Scientist: The target is the flagellar biosynthesis protein FlgN from Anaeromyxobacter.

Target sequence: MDLEKALETAGRLRDALAAEVENARGERQLLRKLDTGGLFARAAQRSTFLAEVARIERSLAVSLSRAAGTLGMTEVTLERLRERAPRQGQALTQVMADIRALAGALQEIDRLNLQLAGRALACVRGYVEALQPKPRAYDRHGTRAEAPVLAMVSSKG

Starting minibinder: MKKKKSKIKKELKELIIEFFLQQSKIDRRLTSYILKQFAEGTPVNVYEKPYKEDIDDKELKELEKKLEKLEKKLFKIYKKIKKK

Computed backbone of the complex, before any changes:
């Protein structure tokens, strides 16, 4: 009952993340074309996504807390849930694995899109035509953009 | 007349892209805080929003201040376009 609600709620989070991954993939075209109306709408879309995720996480925490109480658990882990409710615990384990993978994908896409947004801004300002990585040896780790960065730029993501 | 319209158009484009960039930095940082609870397969945490005022994240605070400045600039350009 409460565990089934938790499973349903986790599925909604997975689905929201999957949709946002696709939205984030579409960002490259907006940035490449300097589609400012699209970029403004995209920023609003991301804000809506974050609000939805926060709401879903709160609902998930409530459902899991109630399920823990019903199952007599003081600490809720996926392993213990699989022991007490094997079918639902296994299903939740799979959904959580999917969420983790999608979250990782979203973070990687966002990292690449931030690089593209920085280059788009430089282009609009007229500072660089070909956004070549310059030695910014003084970022947090002093890491310079090596040859792989140039290859990544030409890949068109 | 054309020079002024072209300058405003360029300025608006620049500000929208810069606003998108700054909001994306903030959102990525917030997403990281939110999604950490699902890292390593840990199933249950009481979610606490990392964007609350009691979070001591200097870099996030600086990004938020920059976003506020950009919002004010966008509002000023919007008023110029809507004048009369």
């Amino acid at each position: 009952m409460d565990l089934e609600k938790a499973l349903e709620t986790a599925g909604r989070l997975r689905d929201a993340l999957a949709a946002e991954v696709e939205n984030a993939r579409g960002e490259r075209q907006l940035l490449r074309k300097l589609d400012t109306g699209g970029l403004f709408a995209r920023a609003a879309q991301r804000s809506t996504f974050l609000a939805e995720v926060a709401r879903i996480e709160r609902s998930l925490a409530v459902s899991l807390s109630r399920a823990a109480g019903t199952l007599g658990m003081t600490e809720v882990t996926l392993e213990r849930l699989r022991e007490r409710a094997p079918r639902q615990g296994q299903a939740l384990t799979q959904v959580m694995a999917d969420i983790r993978a999608l979250a990782g994908a979203l973070q990687e896409i966002d990292r690449l899109n931030l690089q593209l947004a920085g280059r788009a801004l430089a282009c609009v300002r007229g500072y660089v035509e070909a956004l070549q990585p310059k030695p910014r040896a003084y970022d947090r780790h002093g890491t310079r953009a090596e040859a792989p960065v140039l290859a990544m730029v030409s890949s068109k993501g | 007349m054309k020079k002024k319209k072209s300058k405003i158009k360029k300025e608006l484009k620049e500000l929208i892209i810069e606003f998108f960039l700054q909001q994306s930095k903030i959102d990525r940082r917030l997403t990281s805080y939110i999604l950490k609870q699902f890292a390593e397969g840990t199933p249950v945490n009481v979610y606490e929003k990392p964007y609350k005022e009691d979070i001591d994240d200097k870099e996030l605070k600086e990004l938020e201040k920059k976003l506020e400045k950009l919002e004010k600039k966008l509002f000023k350009i919007y008023k110029k376009i809507k004048k009369k």

Colleague: All structures and outcomes here are computed rather than measured, with effects on binding judged from how the predicted interfaces score.

Scientist: The first trial is F38I, in the binder's first helix. How does it fare?

Colleague: It is predicted to bind about as well as the starting design. F38 lies against target L13, E57 and I99, and the smaller isoleucine keeps L13 and E57 but loses I99. The binder settles differently, with its A39 backbone now hydrogen bonding to target R100, which may offset the loss. F38 stays.

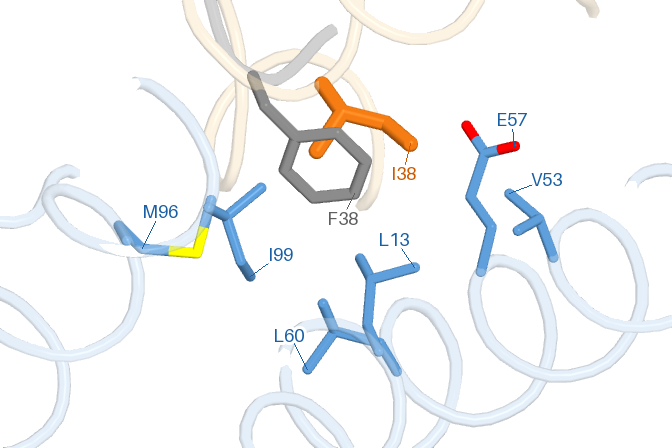
F38I is shown with target L13, V53, E57, L60, M96 and I99, with the old side chain gray, the new one orange and target residues blue. Dashes in these pictures mark polar contacts in a single prediction; some don't hold up in repeat predictions, and the text doesn't count them.

Scientist: What about D27A, in the same helix?

Colleague: That edit is expected to help, and it becomes the current lead. Both aspartate and alanine rest against target R46 and L50. The aspartate has no salt bridge with R46, so alanine probably spares the cost of placing a charge beside a leucine. Nearby, binder F19 trades target F40 for A43, F20 gains R46, and Q23 gains A43.

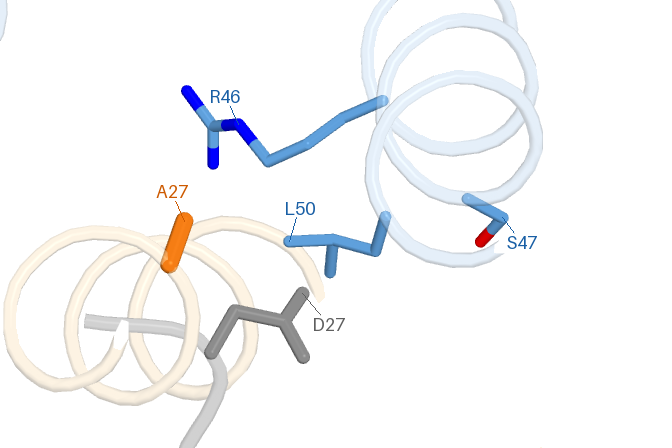
D27A is shown with target R46, S47 and L50.

Scientist: And F75Y, in the second helix?

Colleague: The score puts it level with the current lead, so it is not kept. Neither ring makes lasting contact with the target, leaving the added hydroxyl no evident partner there. Elsewhere, binder E40 gains a salt bridge to target R100, while binder R28 loses a hydrogen bond to Q107.

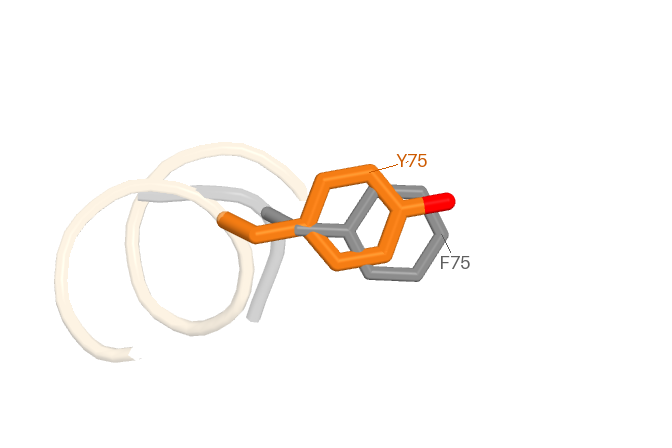
F75Y is shown with no target residue close enough to draw.

Scientist: What does P50H do in the loop between the helices?

Colleague: It is expected to make no real difference. The proline touches target R58 and the histidine has no consistent partner, so that contact seems dispensable. P50 remains.

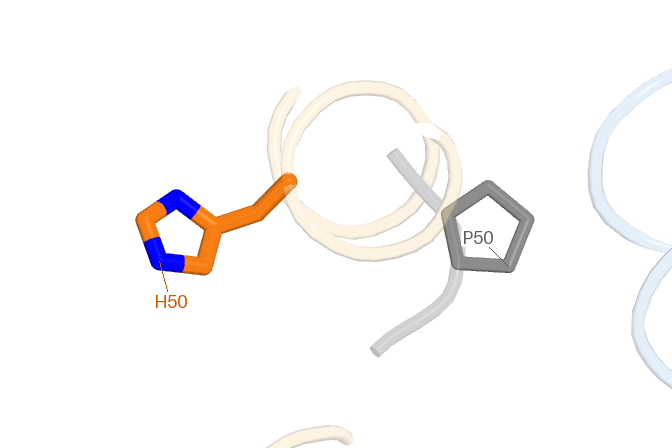
P50H is shown with the old binder overlaid on the new pose and no target residue near enough to draw.

Scientist: How about L30A, back in the first helix?

Colleague: Predicted binding is essentially unchanged, and the edit is set aside. Leucine and alanine both just graze target L50, which suggests the larger side chain contributes little.

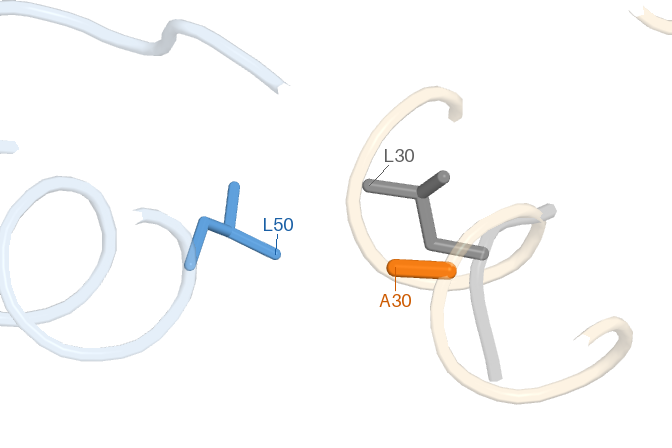
L30A is shown with target L50.

Scientist: What happens with E53D in the loop?

Colleague: It is expected neither to help nor to hurt. Binder E53 forms a salt bridge with target R58, which aspartate, one carbon shorter, fails to keep. The bridge is apparently worth little, as is common for charge pairs exposed to water. The current lead stands.

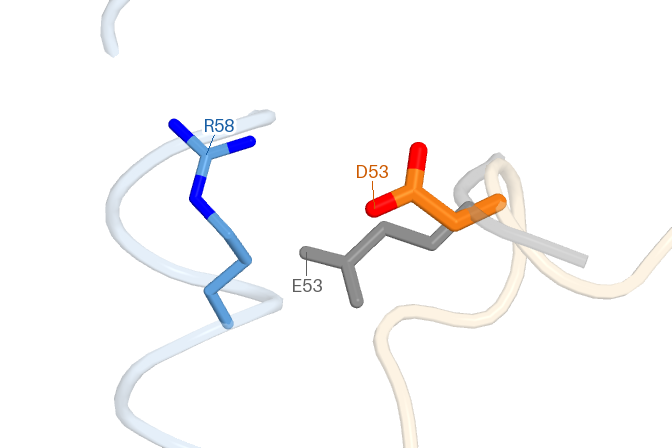
E53D is shown with target R58.

Scientist: And K25H, in the first helix?

Colleague: This design is predicted to bind worse, so K25 stays. The lysine only brushes target L114, whereas histidine sits against it more fully, and binder E18 loses its contact with target L121. Perhaps the stiff ring disturbs how the helix lies, or histidine's weaker helix preference matters. The contacts alone don't settle it.

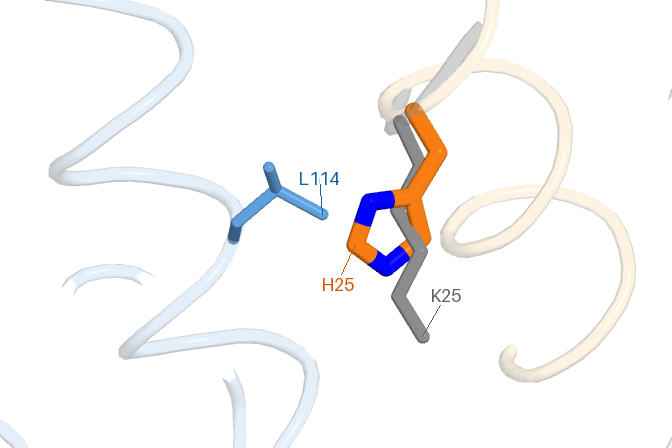
K25H is shown with target L114.

Scientist: What about L21I, one turn earlier?

Colleague: It is superior by the score and joins D27A in the current lead. Leucine contacts target L114, A117 and G118, while isoleucine keeps the first two and exchanges G118 for L121. Branching closer to the backbone may suit this hydrophobic stretch of target helix. The gain comes despite losing a salt bridge from binder E14 to target R125 and a hydrogen bond from binder S24 to target R46.

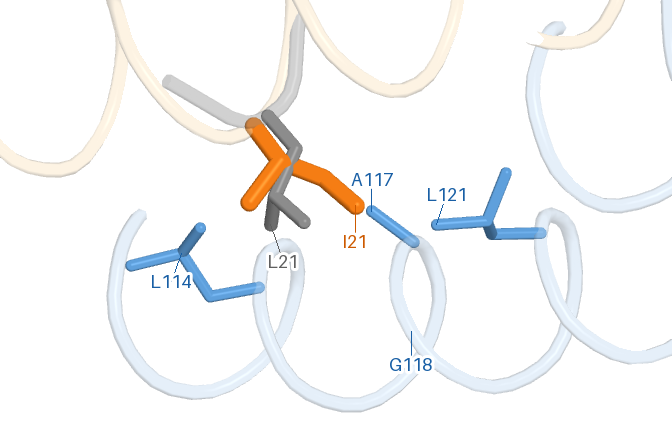
L21I is shown with target L114, A117, G118 and L121.

Scientist: How does P43G turn out, in the loop?

Colleague: The edit is expected to hurt and is dropped. Proline lies against E75 in a target loop, but glycine only skims T77. The binder repositions, its V44 loses target V76 and M96, and its R28 loses a hydrogen bond to the Q107 backbone. A likely reading is that rigid proline holds V44 in place, while glycine loosens the loop.

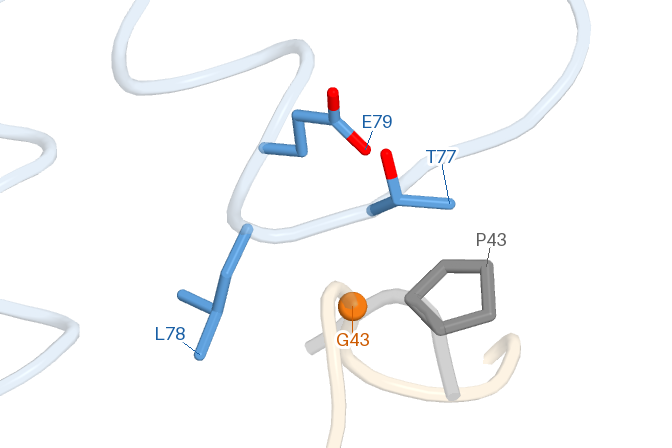
P43G is shown with target T77, L78 and E79, with the old binder overlaid on the new pose.

Scientist: And K7L, near the binder's N-terminus?

Colleague: By the score it ties with the current lead. Neither residue engages the target, so the added hydrophobic surface has nothing there to meet. K7 is retained.

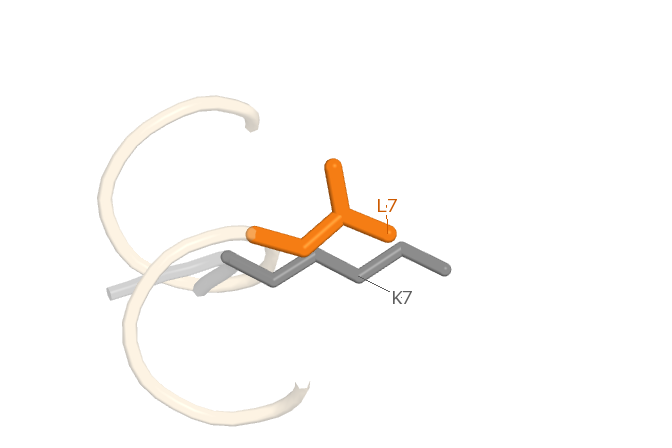
K7L is shown with no target residue within drawing range.

Scientist: What comes of Y51Q in the loop?

Colleague: It is inferior by the score, and the tyrosine stays. Y51 makes only slight contact with target E57, and glutamine has no lasting contact, although binder S24 regains its hydrogen bond to target R46. Such small changes explain the result poorly. The ring might help shape the binder's own loop.

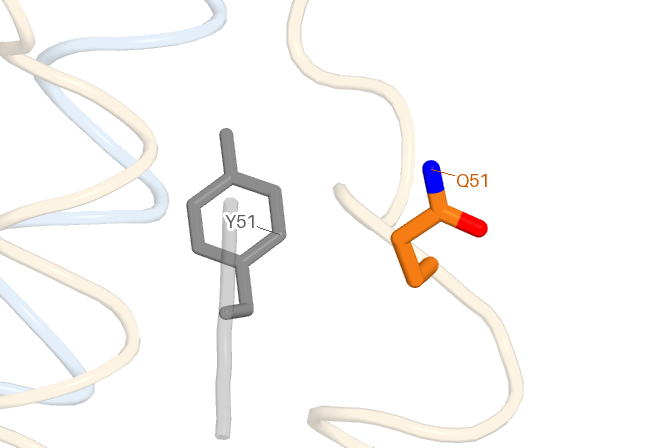
Y51Q is shown with the old binder overlaid on the new pose and no target residue close enough to draw.

Scientist: What about P50Y, next door?

Colleague: It is predicted to bind much as the current lead does and is not carried forward. In this design the proline no longer holds a target contact, and tyrosine establishes none. Together with P50H, that suggests a tolerant position.

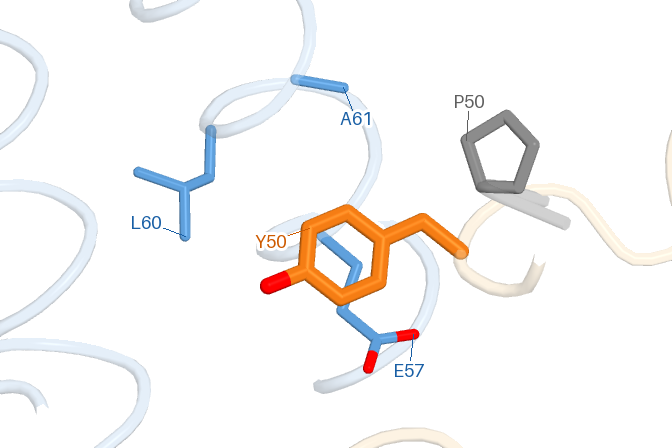
P50Y is shown with target E57, L60 and A61.

Scientist: How does S24W fare, in the first helix?

Colleague: It is predicted to bind far worse, so S24 stays. Serine touches target L114. Tryptophan reaches target E27, L31, D110, N113, L114 and A117, with hydrogen bonds to E27 and D110. But the binder moves, its I17 loses target T36 and V124, and its F20 loses L31. The bulky ring probably acts as a wedge, making contacts of its own at the expense of the surrounding fit.

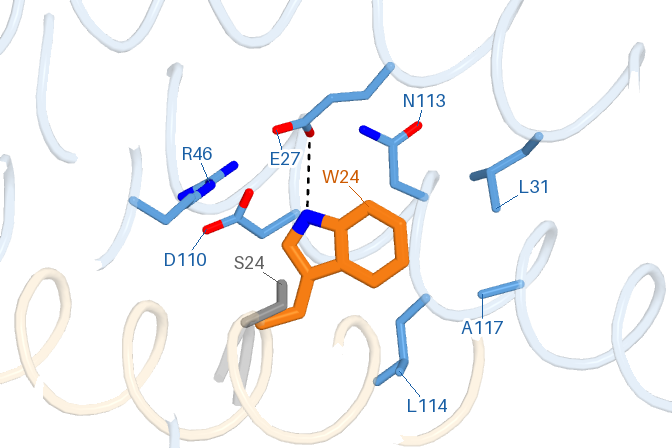
S24W is shown with target E27, L31, R46, D110, N113, L114 and A117.

Scientist: And Q23E, beside it?

Colleague: No appreciable change in binding is expected. Glutamine lies against target A43 and R46 and hydrogen bonds to R46, S47 and the A43 backbone. Glutamate keeps the same packing but hydrogen bonds only to S47, through that residue's side chain and backbone. Its charge yields no salt bridge with R46, and Q23 is kept.

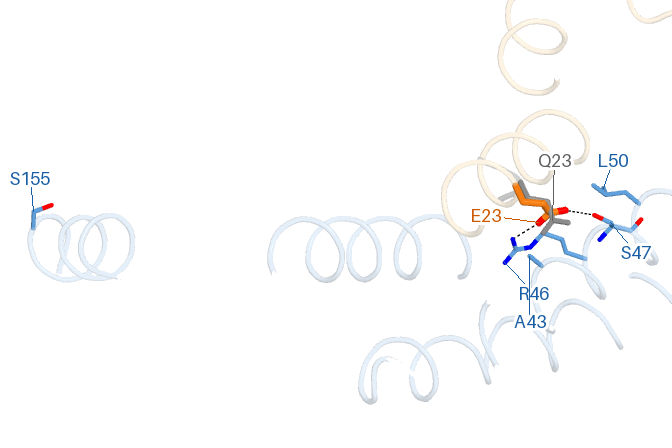
Q23E is shown with target A43, R46, S47, L50 and S155.

Scientist: What does I16R do, earlier in that helix?

Colleague: It is predicted to bind better and becomes the current lead. Isoleucine contacts target T36 and F40, and arginine keeps both while adding G37. Binder F19 and L74 also meet F40 now, although F20 loses target L31, I21 loses L121, and Q23 loses its hydrogen bond to R46. Arginine forms no salt bridge, so the benefit may come from its long side chain covering this patch while its charged tip stays near water.

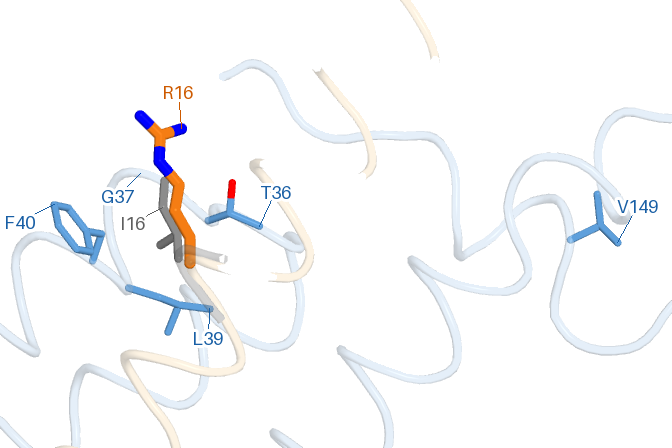
I16R is shown with target T36, G37, L39, F40 and V149.

Scientist: Which design is best overall?

Colleague: The one carrying D27A+L21I+I16R. It is predicted to bind far better than the starting design, and its modelled interface is confident.

Final sequence: MKKKKSKIKKELKELRIEFFIQQSKIARRLTSYILKQFAEGTPVNVYEKPYKEDIDDKELKELEKKLEKLEKKLFKIYKKIKKK

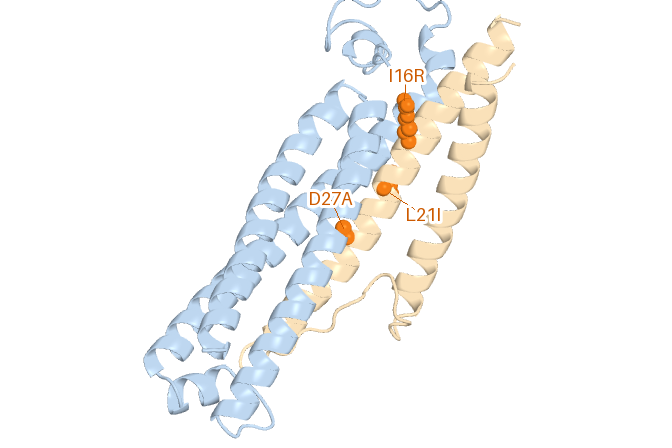
The final complex is shown with the target pale blue, the binder pale orange and the side chains that differ from the start as orange spheres.

Scientist: So what does this target want from a binder?

Colleague: The predictions favor a long helix with a closely fitting, largely hydrophobic face. Binder I17 meets target A120, L121 and V124, F20 meets L39 and A117, and I21 meets L114 and A117. Further along, I34 and L35 cover target A103, and F38 sits among L13, L60, M96 and I99. Polar links accompany these, from binder E18 to target R125 and from R28 and T31 to Q107. Most of these positions are not varied, so their roles are inferred from contacts.

The trials favor a small, uncharged residue at binder position 27, isoleucine over leucine at 21, and a long arginine at 16 beside target F40. They also favor keeping 24 small, lysine at 25, tyrosine at 51, and proline at 43, next to where V44 meets target V76 and M96. Positions 7, 23, 30, 38, 50, 53 and 75 tolerate the substitutions tried without benefiting. The changes to avoid are histidine at 25, glutamine at 51, glycine at 43 and, above all, a bulky ring at 24.